# Side-chain replacements in a nanobody modelled against a cyanobacterial TY-Chap domain

The starting design was a nanobody (VHH) directed at a TY-Chap central domain-containing protein from Cyanophyceae. All structures and outcomes here came from prediction, and none was measured in an assay.

Target: MNFQTEAQKACYQKVADWLPELCDRISYPVAHNPIFSLQVGSATVLVEIRPLYETESIIYIWAYVATEVEVSDDLMLYLLNQNDVFRFGGFSMPEDGDVRFHVTLLGASCQQNEFQLALTEVLESADRYDDLIVKRWGGRRAADSLFDI

Starting nanobody: QVQLQESGGGLVQAGGSLRLSCAASGRTDDTRYVGWFRKAPGKEREFVAAIDLKPDVPYYADSVKGRFAFSRDNAKNTVYLQMNSLKPEDTAVYYCVAFVVTRLPSGKFERTAYWGQGTQVTVSS

Numbering is sequential along each chain, not by antibody convention. The binder's CDR2 lay against target Val30, Leu46, Trp62 and Tyr64, while CDR3 met the acidic loop residues Glu68 and Asp96. Framework and CDR side chains gathered around target Phe147 and Ile149. Each candidate was built on and compared with the parent, the best design up to that point.

## 1. Y33L/S106N/R111L

Binder Tyr33 rested on target Phe147, and Ser106 had no lasting contact. Binder Arg111 formed a salt bridge with target Glu68, lay against Arg140 and hydrogen-bonded to the Leu146 backbone. The replacements seemed highly unfavorable to predicted binding. No reliable pose emerged, possibly because leucine cannot make arginine's polar bonds.

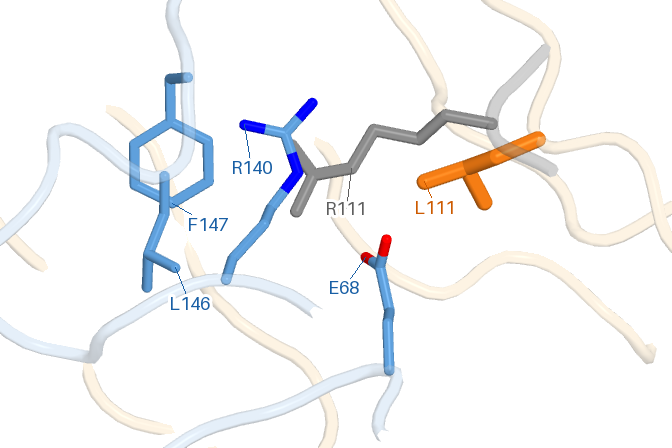
R111L overlaid on the parent's pose near target Glu68, Arg140 and Leu146, with the old side chain gray, the new one orange and target residues blue. These views use one predicted model apiece and draw its polar contacts as dashes; the text goes by what most predictions agree on, which may be fewer bonds.

## 2. F99I/R103K

Binder Phe99 touched target Ile149, and binder Arg103 paired with target Asp96. The model indicated improved binding, and this candidate became the parent. Ile99 reached both Phe147 and Ile149, while Lys103 kept the salt bridge. The branched side chain may have fitted this hydrophobic patch better, although other binder contacts with Ile149 lapsed.

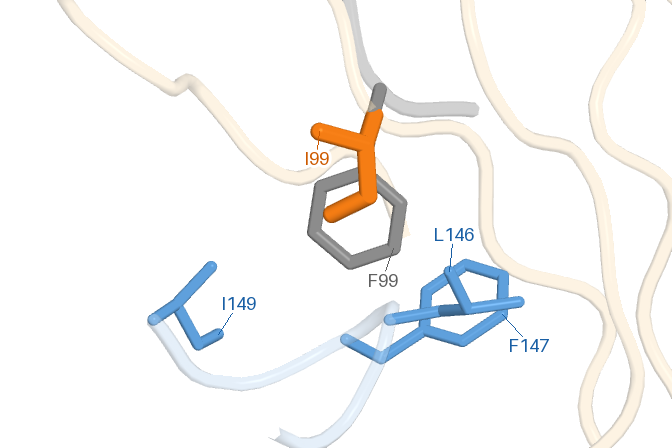
F99I beside target Leu146, Phe147 and Ile149.

## 3. D52N/V57R

Binder Asp52 grazed target Tyr64, and binder Val57 sat against target Leu46. With these replacements, the binder's hold was predicted to loosen sharply. Asn52 remained marginal, while Arg57 kept Leu46 and hydrogen-bonded to Thr44. A long, charged side chain may have suited the nonpolar site poorly.

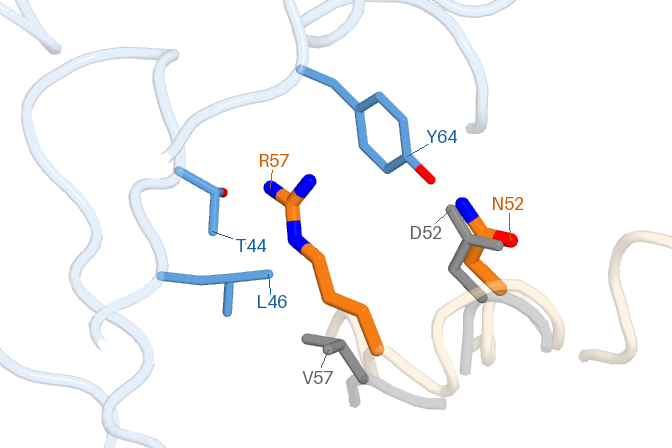
V57R and D52N with target Thr44, Leu46 and Tyr64.

## 4. V101W/F109Y

Binder Val101 touched target Glu68, and binder Phe109 covered target Glu68, Asp96 and Gly97. The modelled complex suggested much looser binding than the parent's. Yet Trp101 hydrogen-bonded to Glu68, and Tyr109 to Asp96. The contacts did not explain the loss, though crowding was possible.

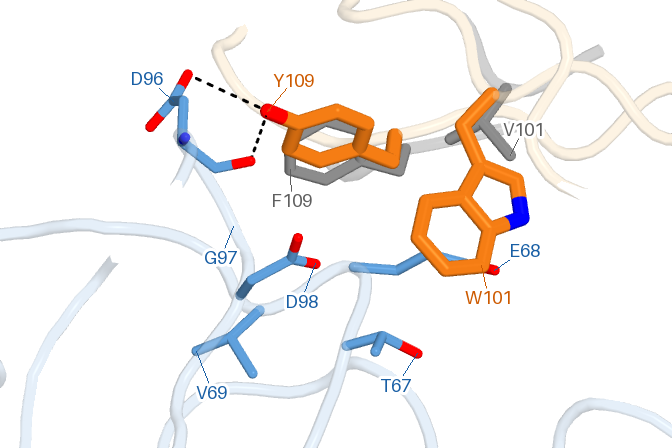
F109Y and V101W with target Thr67, Glu68, Asp96 and Gly97.

## 5. D52S/Y59R/R111F

Binder Asp52 skimmed target Tyr64, Tyr59 lay on target Thr44 and Leu146, and Arg111 bridged target Glu68 and Leu146. Per the model, binding fell steeply. The candidate could not be placed with confidence. Losing Arg111's polar bonds or Tyr59's aromatic packing could have contributed.

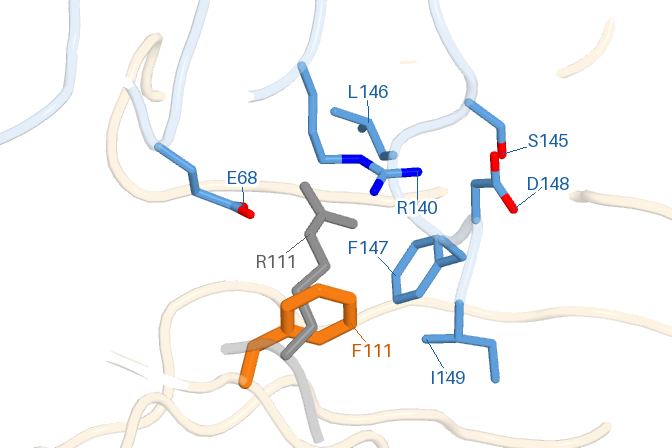
R111F overlaid on the parent's pose near target Glu68, Arg140 and Leu146.

## 6. K108A/R111L

Binder Lys108 leaned on target Glu70, and binder Arg111 paired with target Glu68. The predicted complex appeared far less stable than the parent's, and its pose was uncertain. Both replacements removed positive charge facing an acidic loop, a plausible cause.

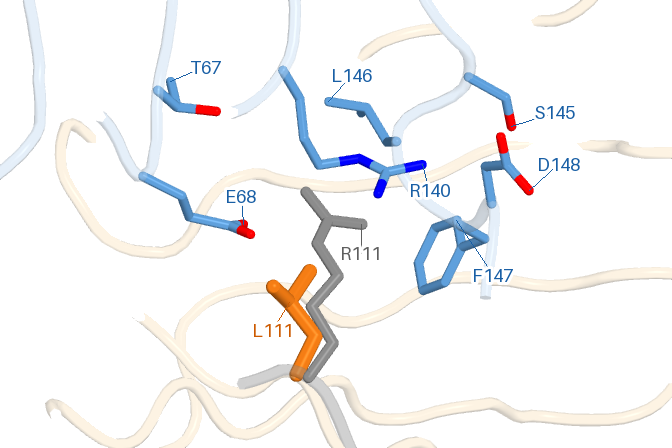
R111L overlaid on the parent's pose near target Thr67, Glu68 and Leu146.

## 7. F109L/R111K

Binder Phe109 spanned target Glu68, Asp96 and Gly97, next to Arg111's link between Glu68 and Leu146. This pair seemed strongly unfavorable to modelled binding, and no dependable pose resulted. Lysine retained the charge, so arginine's reach and branched hydrogen-bonding group may have mattered, although the lost ring confounded this reading.

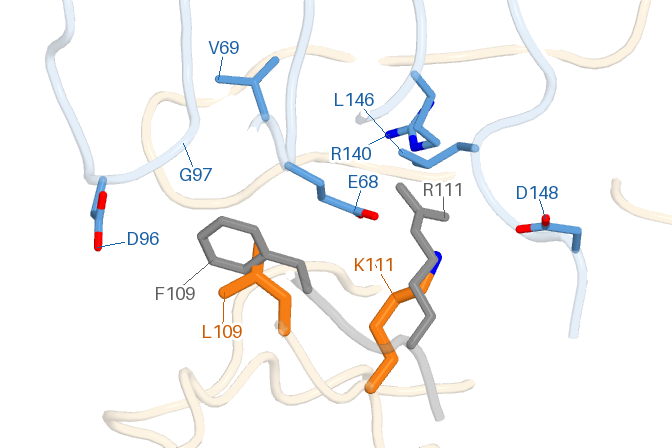
R111K and F109L with target Glu68, Asp96, Gly97 and Leu146.

## 8. P55I/K103R

Binder Pro55 rested on target Trp62 and Tyr64, and binder Lys103 paired with target Asp96. The model showed essentially unaltered binding, and the parent was retained. Ile55 and Arg103 reproduced those contacts, suggesting that both sites tolerated similar chemistry.

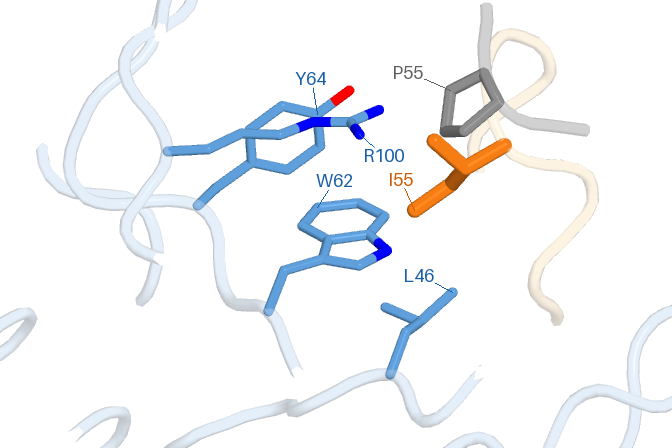
P55I with target Leu46, Trp62 and Tyr64.

## 9. P55V/P58V/K103R

Binder Pro55, Pro58 and Lys103 met the target's Trp62/Tyr64 pair, Val30 and Asp96, respectively. With these replacements, the binder's grip was expected to stay about the same, so the parent stood. Val55 and Arg103 kept their partners, but Val58 lost Val30. A new salt bridge from binder Lys54 to target Asp98 may have compensated.

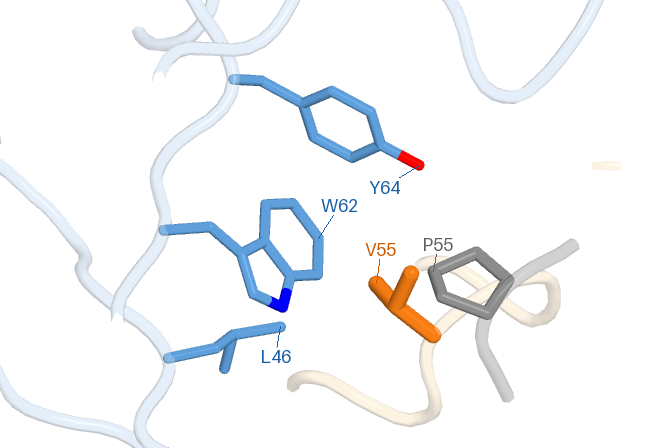
P55V with target Leu46, Trp62 and Tyr64.

## 10. A50S/S106L

Binder Ala50 touched target Phe147, and binder Ser106 brushed target Glu70. The modelled complex pointed to looser binding. Both contacts persisted, but binder Phe47 lost Phe147, and binder Phe109 lost Asp96. A hydroxyl may have been unwelcome beside the Phe147 ring.

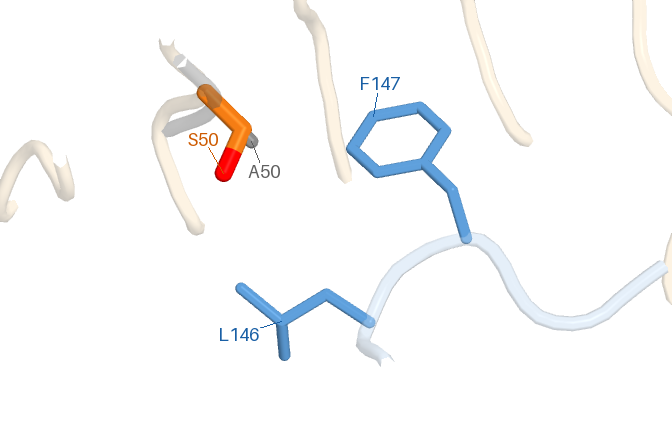
A50S beside target Leu146 and Phe147.

## 11. R32L/V97L

Binder Arg32 hydrogen-bonded to target Tyr64 and paired with Asp98, while binder Val97 touched target Phe147. Computed binding dropped far below the parent's, with no trustworthy pose. Leucine could not supply Arg32's bonds, and the larger residue at 97 may have crowded Phe147.

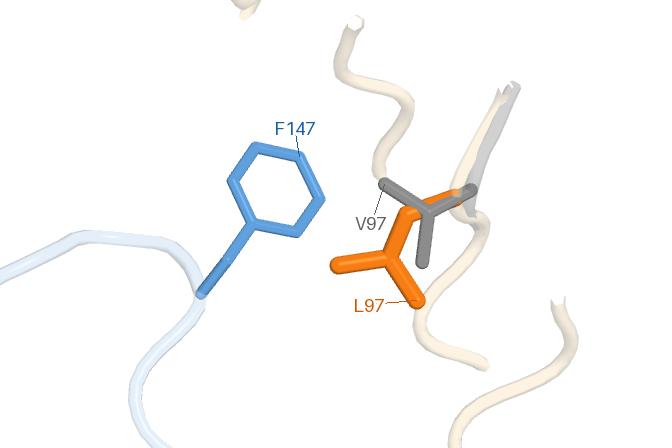
V97L overlaid on the parent's pose beside target Phe147.

## 12. V34M/K54R/P55I

Binder Val34 grazed target Phe147, Lys54 paired with target Glu95, and Pro55 lay on target Trp62 and Tyr64. The modelled complex appeared more stable, making this candidate the parent. Met34 stayed peripheral and Ile55 kept both aromatic partners. Arg54 still touched Glu95 but formed its salt bridge with Asp98. Spanning those acidic residues may have helped, though no replacement was tested alone.

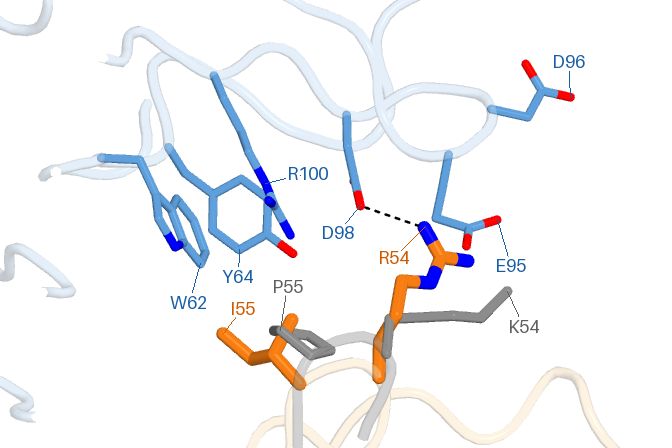
K54R and P55I with target Trp62, Tyr64, Glu95 and Asp98.

## 13. D56T/F109L

Binder Asp56 touched target Val30 and hydrogen-bonded to the Ala31 backbone. Binder Phe109 covered target Glu68, Val69, Asp96 and Gly97. The pair seemed unfavorable to predicted binding. Thr56 disengaged, Leu109 retained only Glu68, and packing around target Phe147 thinned. Leucine was probably too small to span both loops.

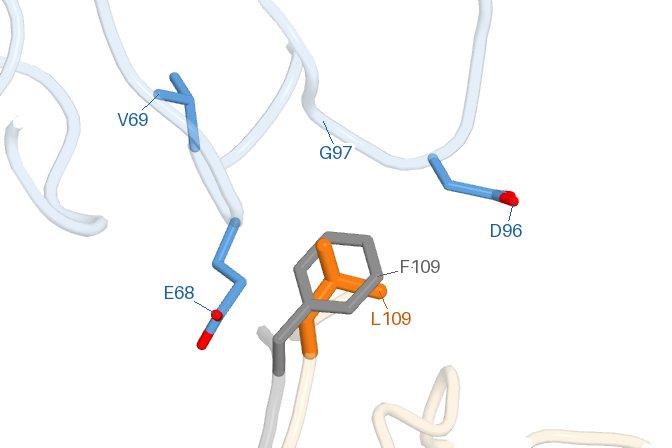
F109L with target Glu68, Val69, Asp96 and Gly97.

## 14. V101L/A113Q

Binder Val101 touched target Glu68, and binder Ala113 only just reached target Ile149. The model indicated improved binding, and these replacements were carried forward. Leu101 kept Glu68, while Gln113 lay against Phe147 and Asp148 and hydrogen-bonded to the Asp148 backbone. Glutamine's length and amide offered a likely, though not isolated, explanation.

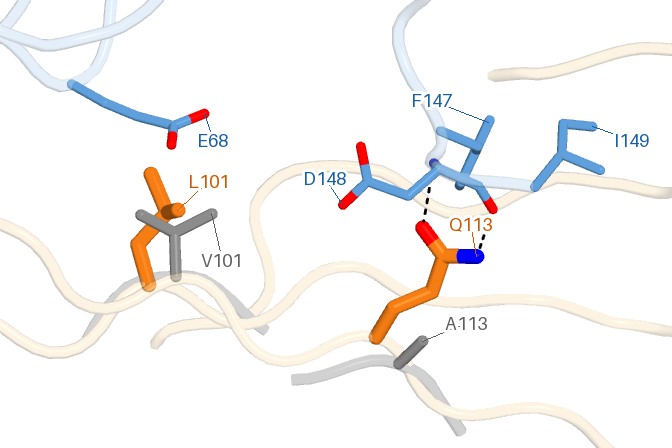
A113Q and V101L with target Glu68, Phe147 and Asp148.

## 15. D52I/I99L/L101S

Binder Asp52 skirted target Tyr64, Ile99 touched target Phe147, and Leu101 rested on target Glu68. With these replacements, the binder's hold was predicted to loosen. Ile52 grazed Leu146, Leu99 kept Phe147, and Ser101 hydrogen-bonded to Glu68. However, binder Arg32 lost its bond to Tyr64, and Arg54 its salt bridge with Asp98, which may have outweighed the gain.

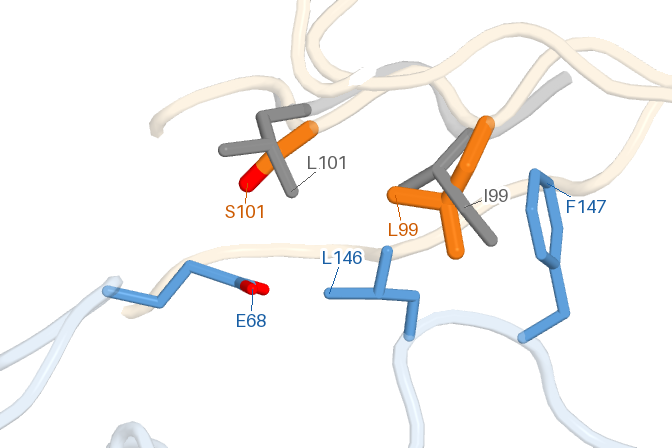
I99L and L101S with target Glu68, Leu146 and Phe147.

## Final design and target preferences

Candidate 14 was the best overall, carrying V34M/K54R/P55I/F99I/V101L/R103K/A113Q. Its interface was modelled with confidence, and its predicted binding far exceeded that of the starting design.

Final nanobody: QVQLQESGGGLVQAGGSLRLSCAASGRTDDTRYMGWFRKAPGKEREFVAAIDLRIDVPYYADSVKGRFAFSRDNAKNTVYLQMNSLKPEDTAVYYCVAIVLTKLPSGKFERTQYWGQGTQVTVSS

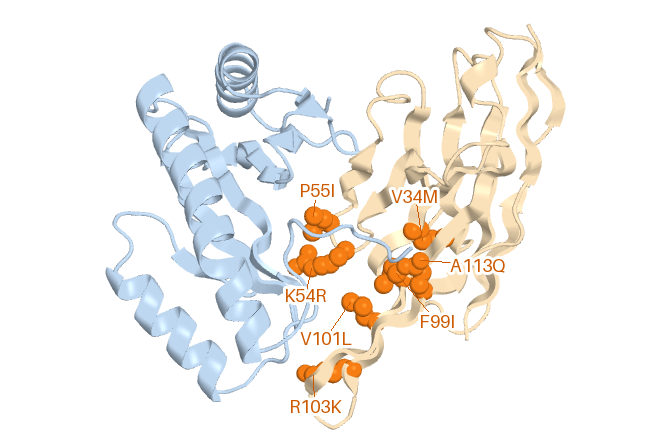
The final complex, with the target pale blue, the binder pale orange and side chains differing from the start as orange spheres.

The predictions favored a nonpolar cradle for target Phe147, built from binder Tyr33, Phe37, Ala50, Val97 and Ile99 and edged by Gln113's backbone hydrogen bond. They also favored compact nonpolar residues at binder positions 55 and 57, against target Trp62, Tyr64 and Leu46, with Tyr59 on Thr44 and Leu146.

For the target's acidic residues, the preferred partners were basic: binder Arg32 and Arg54 at Asp98, lysine or arginine at 103 for Asp96, and Arg111 at Glu68. Phenylalanine at 109 and a medium-sized aliphatic residue at 101 completed this surface.

The predictions argued most consistently against replacing Arg111, since every such candidate lost a reliable pose. Candidates altering Asp52 or Phe109, or placing arginine at 57 or serine at 50, also fared worse, and added hydrogen bonds did not guarantee a gain. Because replacements always came in groups, these position-specific preferences remained inferences.